User: The target is a response regulator from Bacteroidota, possibly just one domain of it: MKKIFHIDDNEELVEITEIILGKDYEVRSRSTVEGIAGELRNFNPDLILIDHFIGELNSEEILKDIHTEIPDFSIPVVLYSASYDIEEKARKLGASGFIEKPSSIQYIKDYISQFFNKAS
The starting design is a 77-residue minibinder: SEEFRELERRVMALLLRRLRRLLRRYARKKRRNGDEDEEDEEERAIVAEARDALDNPDGADVVMLMRLVLQLNRIVQ

Computed backbone of the complex, before any changes:
């Protein structure tokens, strides 16, 4: 079973993502970034799903901190955000893709399924 | 399918709960500031649509509710 680590400071969207994806994947979620490198080492996810803004930090700052603590960090990242420039932000981030908020349940499920099928 | 409908129902319930919480935060913010702060027509339309969705949840779907949650969250930040 593929593992997804979800970072989003919206509690209900975290719960919703776990409901949508939790039957097919092992999902772990965090709403803050304290200790996140240790959580990533412990969980060893196959995908990180991240919002662009987490509190006062953006996804670029968060991933930079992760790379500092995990120099060989190579886990693919998908940006999941309502950001106006999400495609450009995903490119600058070096993300493997993006999902716009809002999206339907079926779109989210299909995107993640296709992501793992292409990566295999 | 029955499983998908159950999934959708759970997601809808959580979004409605969040929307209700955001509207209460919005009301608290407006009471604290009175009506002296600038409130544009777009903000009023979003709030009205959110209230209508809570009053008539059968007329809403996941994409609509998620949009409203995102829009209202920006307003109350």
């Amino acid at each position: 079973m593929k593992k997804i680590f979800h970072i989003d400071d919206n509690e209900e969207l975290v719960e919703i993502t776990e409901i949508i994806l939790g039957k097919d994947y092992e999902v772990r979620s965090r709403s803050t970034v304290e200790g996140i490198a240790g959580e990533l080492r412990n969980f060893n996810p196959d995908l990180i799903l991240i919002d662009h803004f987490i509190g006062e930090l953006n996804s670029e700052e968060i991933l930079k901190d992760i790379h500092t603590e995990i120099p060989d960090f190579s886990i693919p990242v998908v940006l999941y955000s309502a950001s106006y420039d999400i495609e450009e932000k995903a490119r600058k981030l070096g993300a493997s893709g993006f999902i716009e908020k809002p999206s339907s349940i079926q779109y989210i499920k299909d995107y993640i399924s296709q992501f793992f099928n292409k990566a295999s | 399918s029955e499983e998908f409908r159950e999934l959708e129902r759970r997601v809808m319930a959580l979004l409605l709960r969040r929307l209700r919480r955001l509207l209460r935060r919005y009301a608290r913010k407006k009471r604290r500031n009175g009506d002296e702060d600038e409130e544009d027509e777009e903000e009023r339309a979003i709030v009205a649509e959110a209230r209508d969705a809570l009053d008539n949840p059968d007329g809403a779907d996941v994409v609509m509710l998620m949009r409203l949650v995102l829009q209202l969250n920006r307003i109350v930040q």
How does it sit?

Model: It binds in the model through helices 1 and 3. On helix 1, F4, L7, V11, L14 and L15 cover a hydrophobic patch formed by target I16, I19, I20 and I105, while R18 and R21 make salt bridges with target E12. On helix 3, V63, M66 and L70 lie along the target loop around P102. All structures and effects here are computed, by comparing predicted interfaces, and none is measured.

User: What does N73→F do to the binder?

Model: Predicted binding is improved. N73, on helix 3, has no steady contact, whereas the phenylalanine reaches target N10 and E12. The larger ring probably covers surface that asparagine leaves open. Elsewhere, binder L7 gains target K109, L22 meets target E12, and R18 pairs with target E15. This mutant becomes the best design so far.

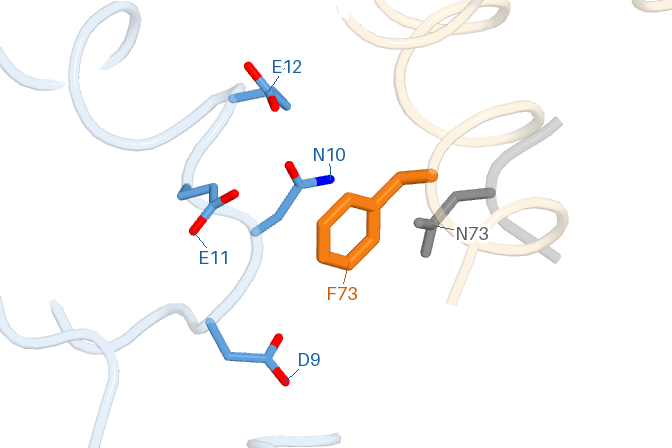
N73→F beside target D9, N10, E11 and E12, with the old side chain gray, the new one orange and target residues blue. The close-ups each come from a single predicted structure, whose polar contacts are dashed; the discussion ignores those that don't recur across predictions.

User: What about D40→T + D55→R + N56→H?

Model: Predicted binding is essentially unchanged. Positions 40 and 56 lie in loops and 55 in helix 2, and none holds a contact with the target before or after. That probably explains why even a charge reversal matters so little. The replacements are not kept.

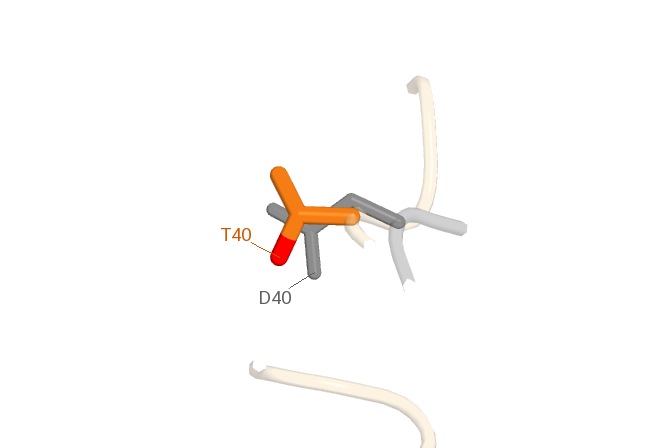
D40→T, with no target residue near enough to draw.

User: And F4→M + R10→E + L70→I?

Model: The modelled interaction gets stronger. On helix 1, flexible M4 keeps the phenylalanine's contacts with target I105 and Q106 and adds K109. E10 rests on target I19 as the arginine did, but its negative charge may better suit nearby target K23. On helix 3, I70 holds target L13 and K101 while letting go of P102. No single replacement can take the credit, and all three are carried forward.

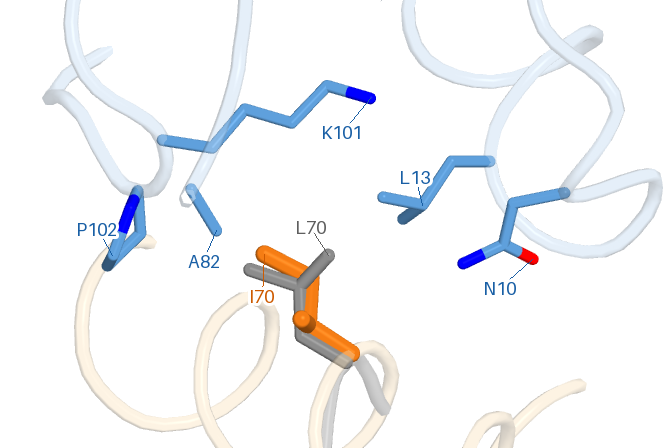
L70→I with target N10, L13, A82, K101 and P102.

User: How does A13→R + L14→A + L15→G + M64→L fare?

Model: It comes out ahead in the prediction. Binder L14 had rested on target E15 and I16, and L15 on I16; their small successors only graze the target. Positions 13 and 64 make no steady contact either way. Meanwhile binder R18 settles against target E15 and I16, though its salt bridge to E15 goes, and L7 reaches target K23. Less bulk may let helix 1 seat differently, but the contacts don't settle the cause. This is now the best design so far.

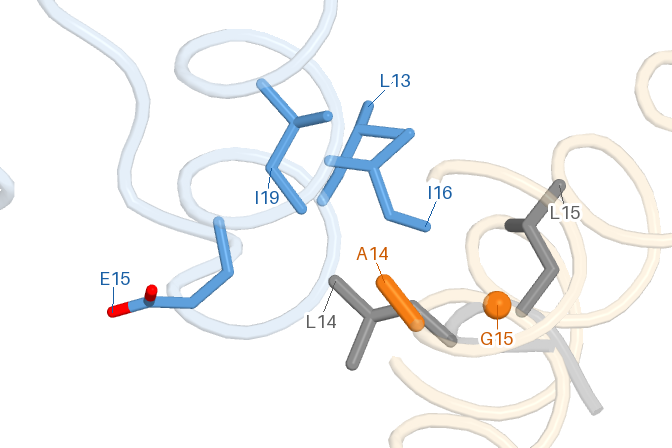
L14→A and L15→G facing target L13, E15, I16 and I19.

User: What happens with R21→Q + L22→P + R74→Y?

Model: The prediction stays about level. Q21 gives up the salt bridge to target E12, P22 still touches that residue, and position 74 on helix 3 remains marginal. New salt bridges from binder R17 and R18 to target E15 may offset the loss. The mutant is set aside.

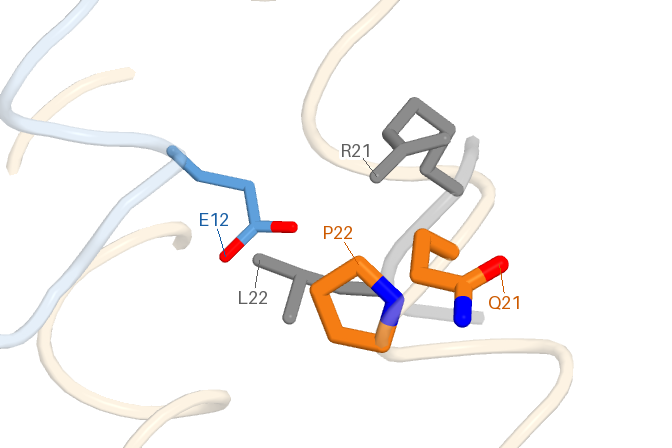
L22→P and R21→Q next to target E12.

User: And F73→Y?

Model: The modelled interaction is about as strong as before. Tyrosine keeps the ring against target N10, and its hydroxyl allows a hydrogen bond to the backbone of target D9. That bond may only repay the cost of taking the hydroxyl out of water. F73 stays.

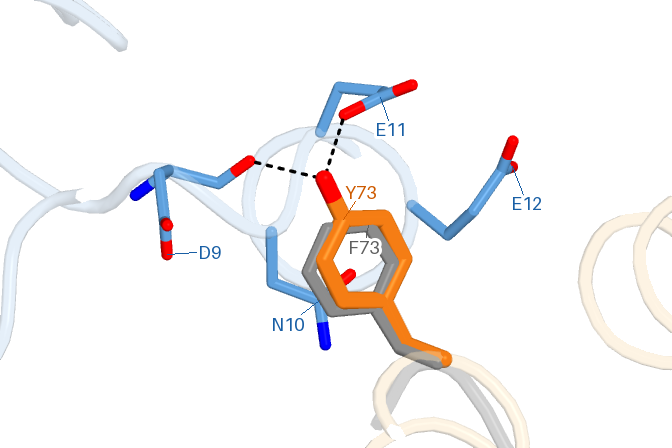
F73→Y alongside target D9, N10, E11 and E12.

User: What does L7→F + R25→K + R67→W give?

Model: Predicted binding is reduced. Binder L7 sits among target I19, K23, I105 and K109; phenylalanine adds I20 but loses K109, as does binder M4. K25 moves its salt bridge from target E11 to E12, and W67 touches target P102 as the arginine did. The ring may fit less well than leucine, though the other replacements could contribute. None is kept.

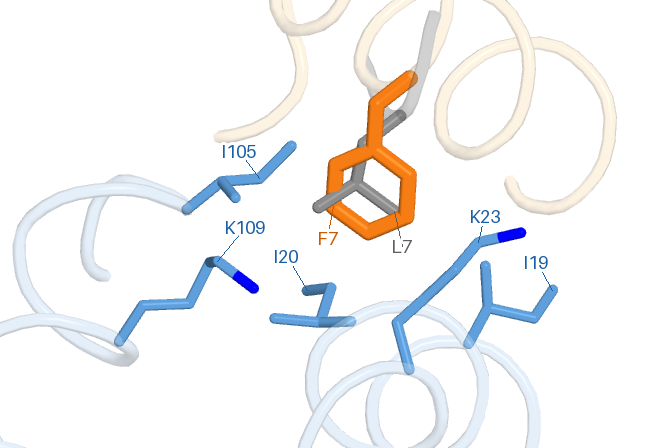
L7→F among target I19, I20, K23, I105 and K109.

User: How about L7→Y + E8→S + V63→T?

Model: This mutant falls far behind in the prediction. Y7 hydrogen bonds to the backbone of target I20 but no longer lies against I19 or I105. Short S8 only brushes target I105, and T63 keeps target P102 but loses S104. Weaker cover of the hydrophobic patch is a plausible cause, and the mutant is dropped.

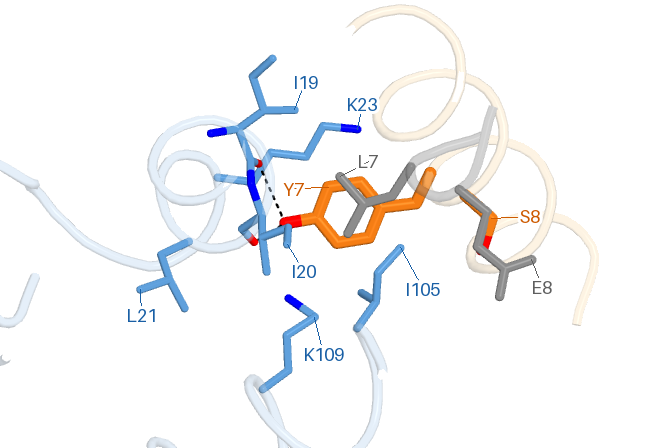
L7→Y and E8→S with target I19, I20, L21, K23, I105 and K109.

User: What about V69→F?

Model: Predicted binding hardly moves. Like the valine, this helix 3 phenylalanine touches target E12 and L13, and it adds I16 and a backbone hydrogen bond to target N10. However, binder R18 loses target I16, R21 its salt bridge to E12, and I70 its contact with L13. The ring seems to trade contacts with its neighbours, and V69 remains.

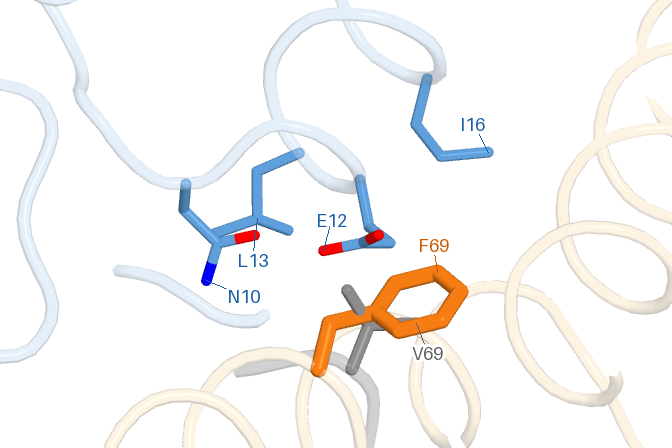
V69→F near target N10, E12, L13 and I16.

User: And L7→K + E10→D + R21→S + V63→L?

Model: The modelled interaction gets much weaker, and the binder cannot be placed reliably. Lysine would put a positive charge among target I19, I105, K23 and K109, which is likely unfavourable. The replacements at 10 and 21 also disturb salt bridges to target K23 and E12, and L63 adds bulk by target P102. Their shares can't be separated, and all are discarded.

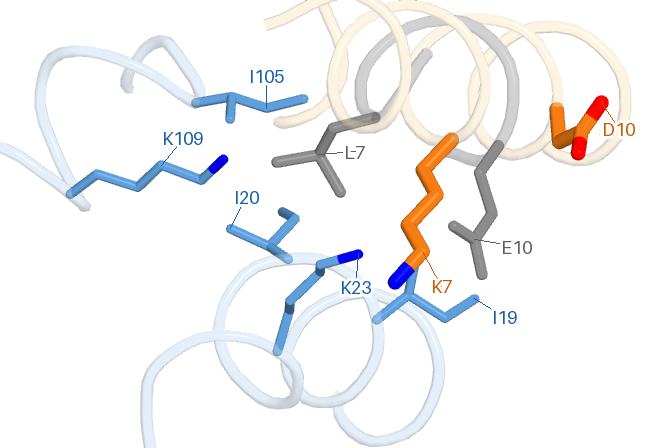
L7→K and E10→D with target I19, I20, K23, I105 and K109.

User: What comes of M4→F + V11→F + L22→F + R67→S?

Model: Predicted binding is greatly reduced, with no dependable pose. Binder V11 normally nestles against target I19, I20 and I105, where a ring may not fit. F4 already featured in earlier designs, so it is a less likely culprit, but the replacements at 22, by target E12, and 67, by target P102, could matter. The best design so far stands.

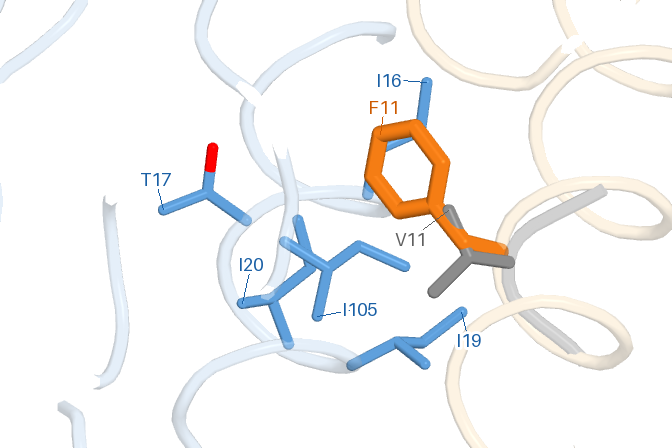
V11→F laid onto the earlier design's pose, with target I16, T17, I19, I20 and I105.

User: How does V11→L + V63→A + V69→G do?

Model: It comes out far behind in the prediction, again without a trustworthy pose. Leucine may crowd the site that V11 fills. Alanine and glycine also strip away helix 3 surface that met target P102, S104, E12 and L13, and glycine can loosen a helix. Either effect could be responsible, and nothing is carried forward.

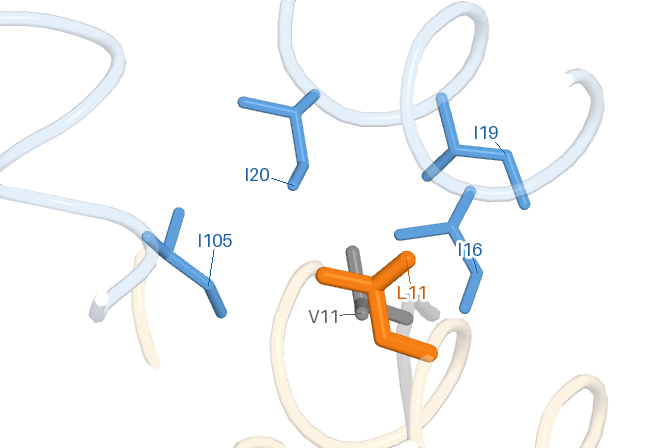
V11→L facing target I16, I19, I20 and I105.

User: What about R51→Q?

Model: Predicted binding is effectively unchanged. Neither side chain at this helix 2 position engages the target, and a new contact between binder M4 and target Q106 brings no evident benefit. R51 is retained.

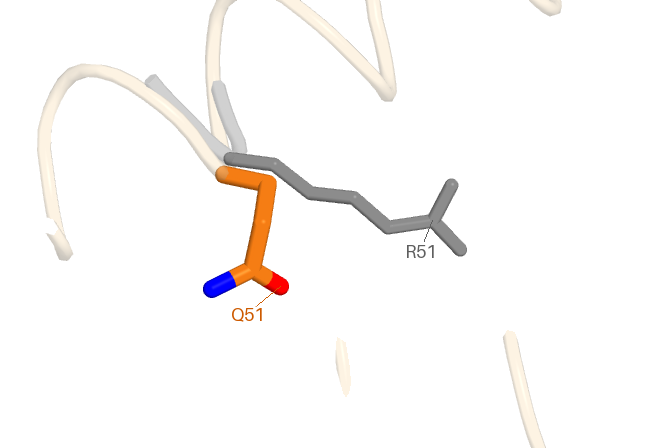
R51→Q, with no target residue close enough to show.

User: And E10→L?

Model: The mutant finishes about even in the prediction. E10 lies on target I19 and forms a salt bridge with K23; leucine only skims them, and binder L7 loses K23 too. The salt bridge therefore looks dispensable, perhaps because water competes for both charges. E10 stays.

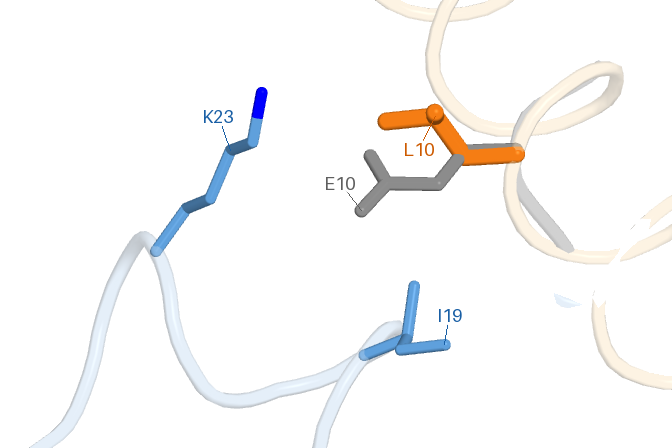
E10→L beside target I19 and K23.

User: What does V63→T do alone?

Model: The modelled interaction holds about steady. Threonine, branched like valine, keeps target P102 while losing S104. This suggests that the large predicted loss with L7→Y + E8→S + V63→T arose mainly on helix 1. V63 is kept.

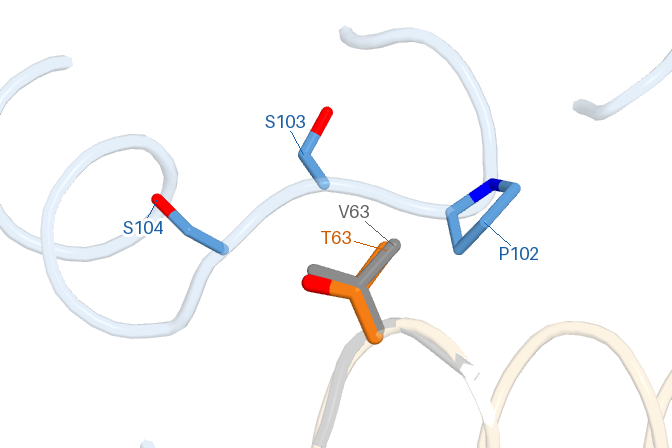
V63→T against target P102, S103 and S104.

User: How about L7→F + E10→D + I70→K?

Model: Predicted binding is sharply reduced. F7 gains target I20 but loses K23, and the shorter D10 makes no steady contact. K70 leaves target L13 and P102 for A82 and K101, putting like charges together. Since position 10 tolerates leucine, the replacements at 7 and 70 are the likelier causes, though neither is isolated. The mutant is not adopted.

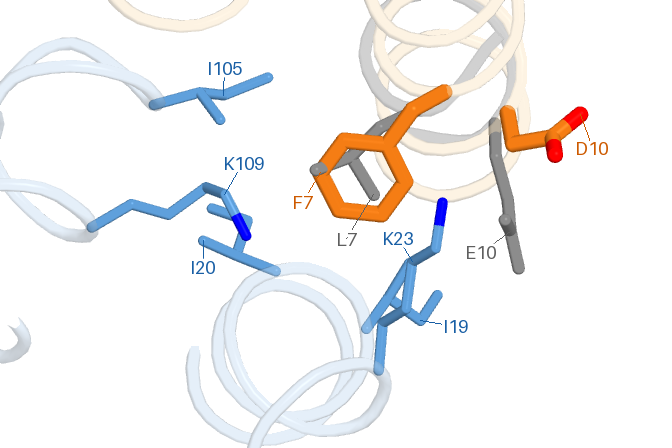
L7→F and E10→D with target I19, I20, K23, I105 and K109.

User: And F73→L + R74→P + Q77→I?

Model: The modelled interaction gets weaker. L73 keeps target N10 but loses D9, while positions 74 and 77 give up their faint contacts with target A82 and D9. Losing the ring may matter, as may a proline distorting the end of helix 3. These replacements are left out.

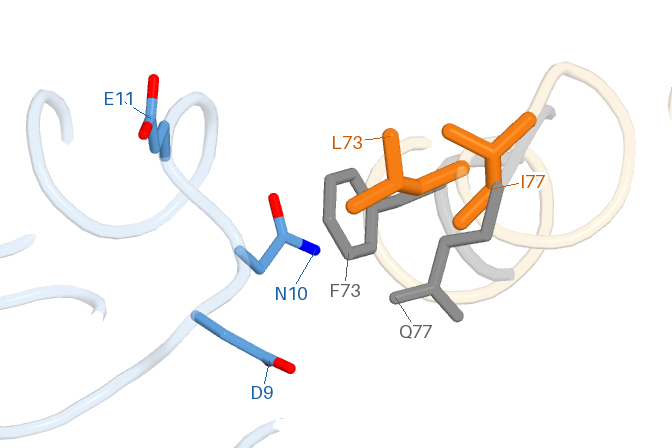
F73→L and Q77→I near target D9, N10 and E11.

User: Which design is best overall, and what does this target want?

Model: The best carries F4→M + R10→E + A13→R + L14→A + L15→G + M64→L + L70→I + N73→F. It is far ahead of the start in the prediction, with a confidently modelled interface: SEEMRELEREVMRAGLRRLRRLLRRYARKKRRNGDEDEEDEEERAIVAEARDALDNPDGADVVLLMRLVIQLFRIVQ

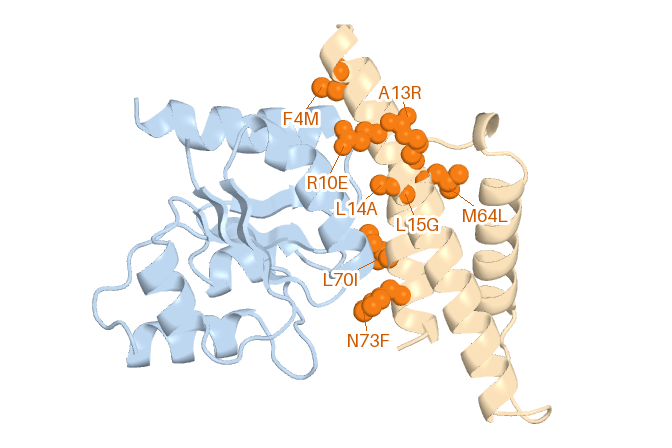
The final complex, with the target pale blue, the binder pale orange and side chains that differ from the start as orange spheres.

The predictions favor modest aliphatic side chains on helix 1, with M4, L7 and V11 covering the target patch around I19, I20 and I105. Small residues at binder positions 14 and 15 suit the design, and arginines at 18, 21 and 25 complement target E11, E12 and E15. On helix 3, they favor V63, M66, V69 and I70 across target L13 and the P102 loop, though 63 accepts threonine and 69 phenylalanine. The clearest single gain is an aromatic ring at binder position 73, by target N10, where phenylalanine and tyrosine do about equally well.

They argue against rings or charge at binder position 7, extra bulk at 11, lysine at 70 and stripping side chains from helix 3, although each warning comes from combined replacements. Extra polar contacts alone, and replacements away from the interface, offer little predicted benefit.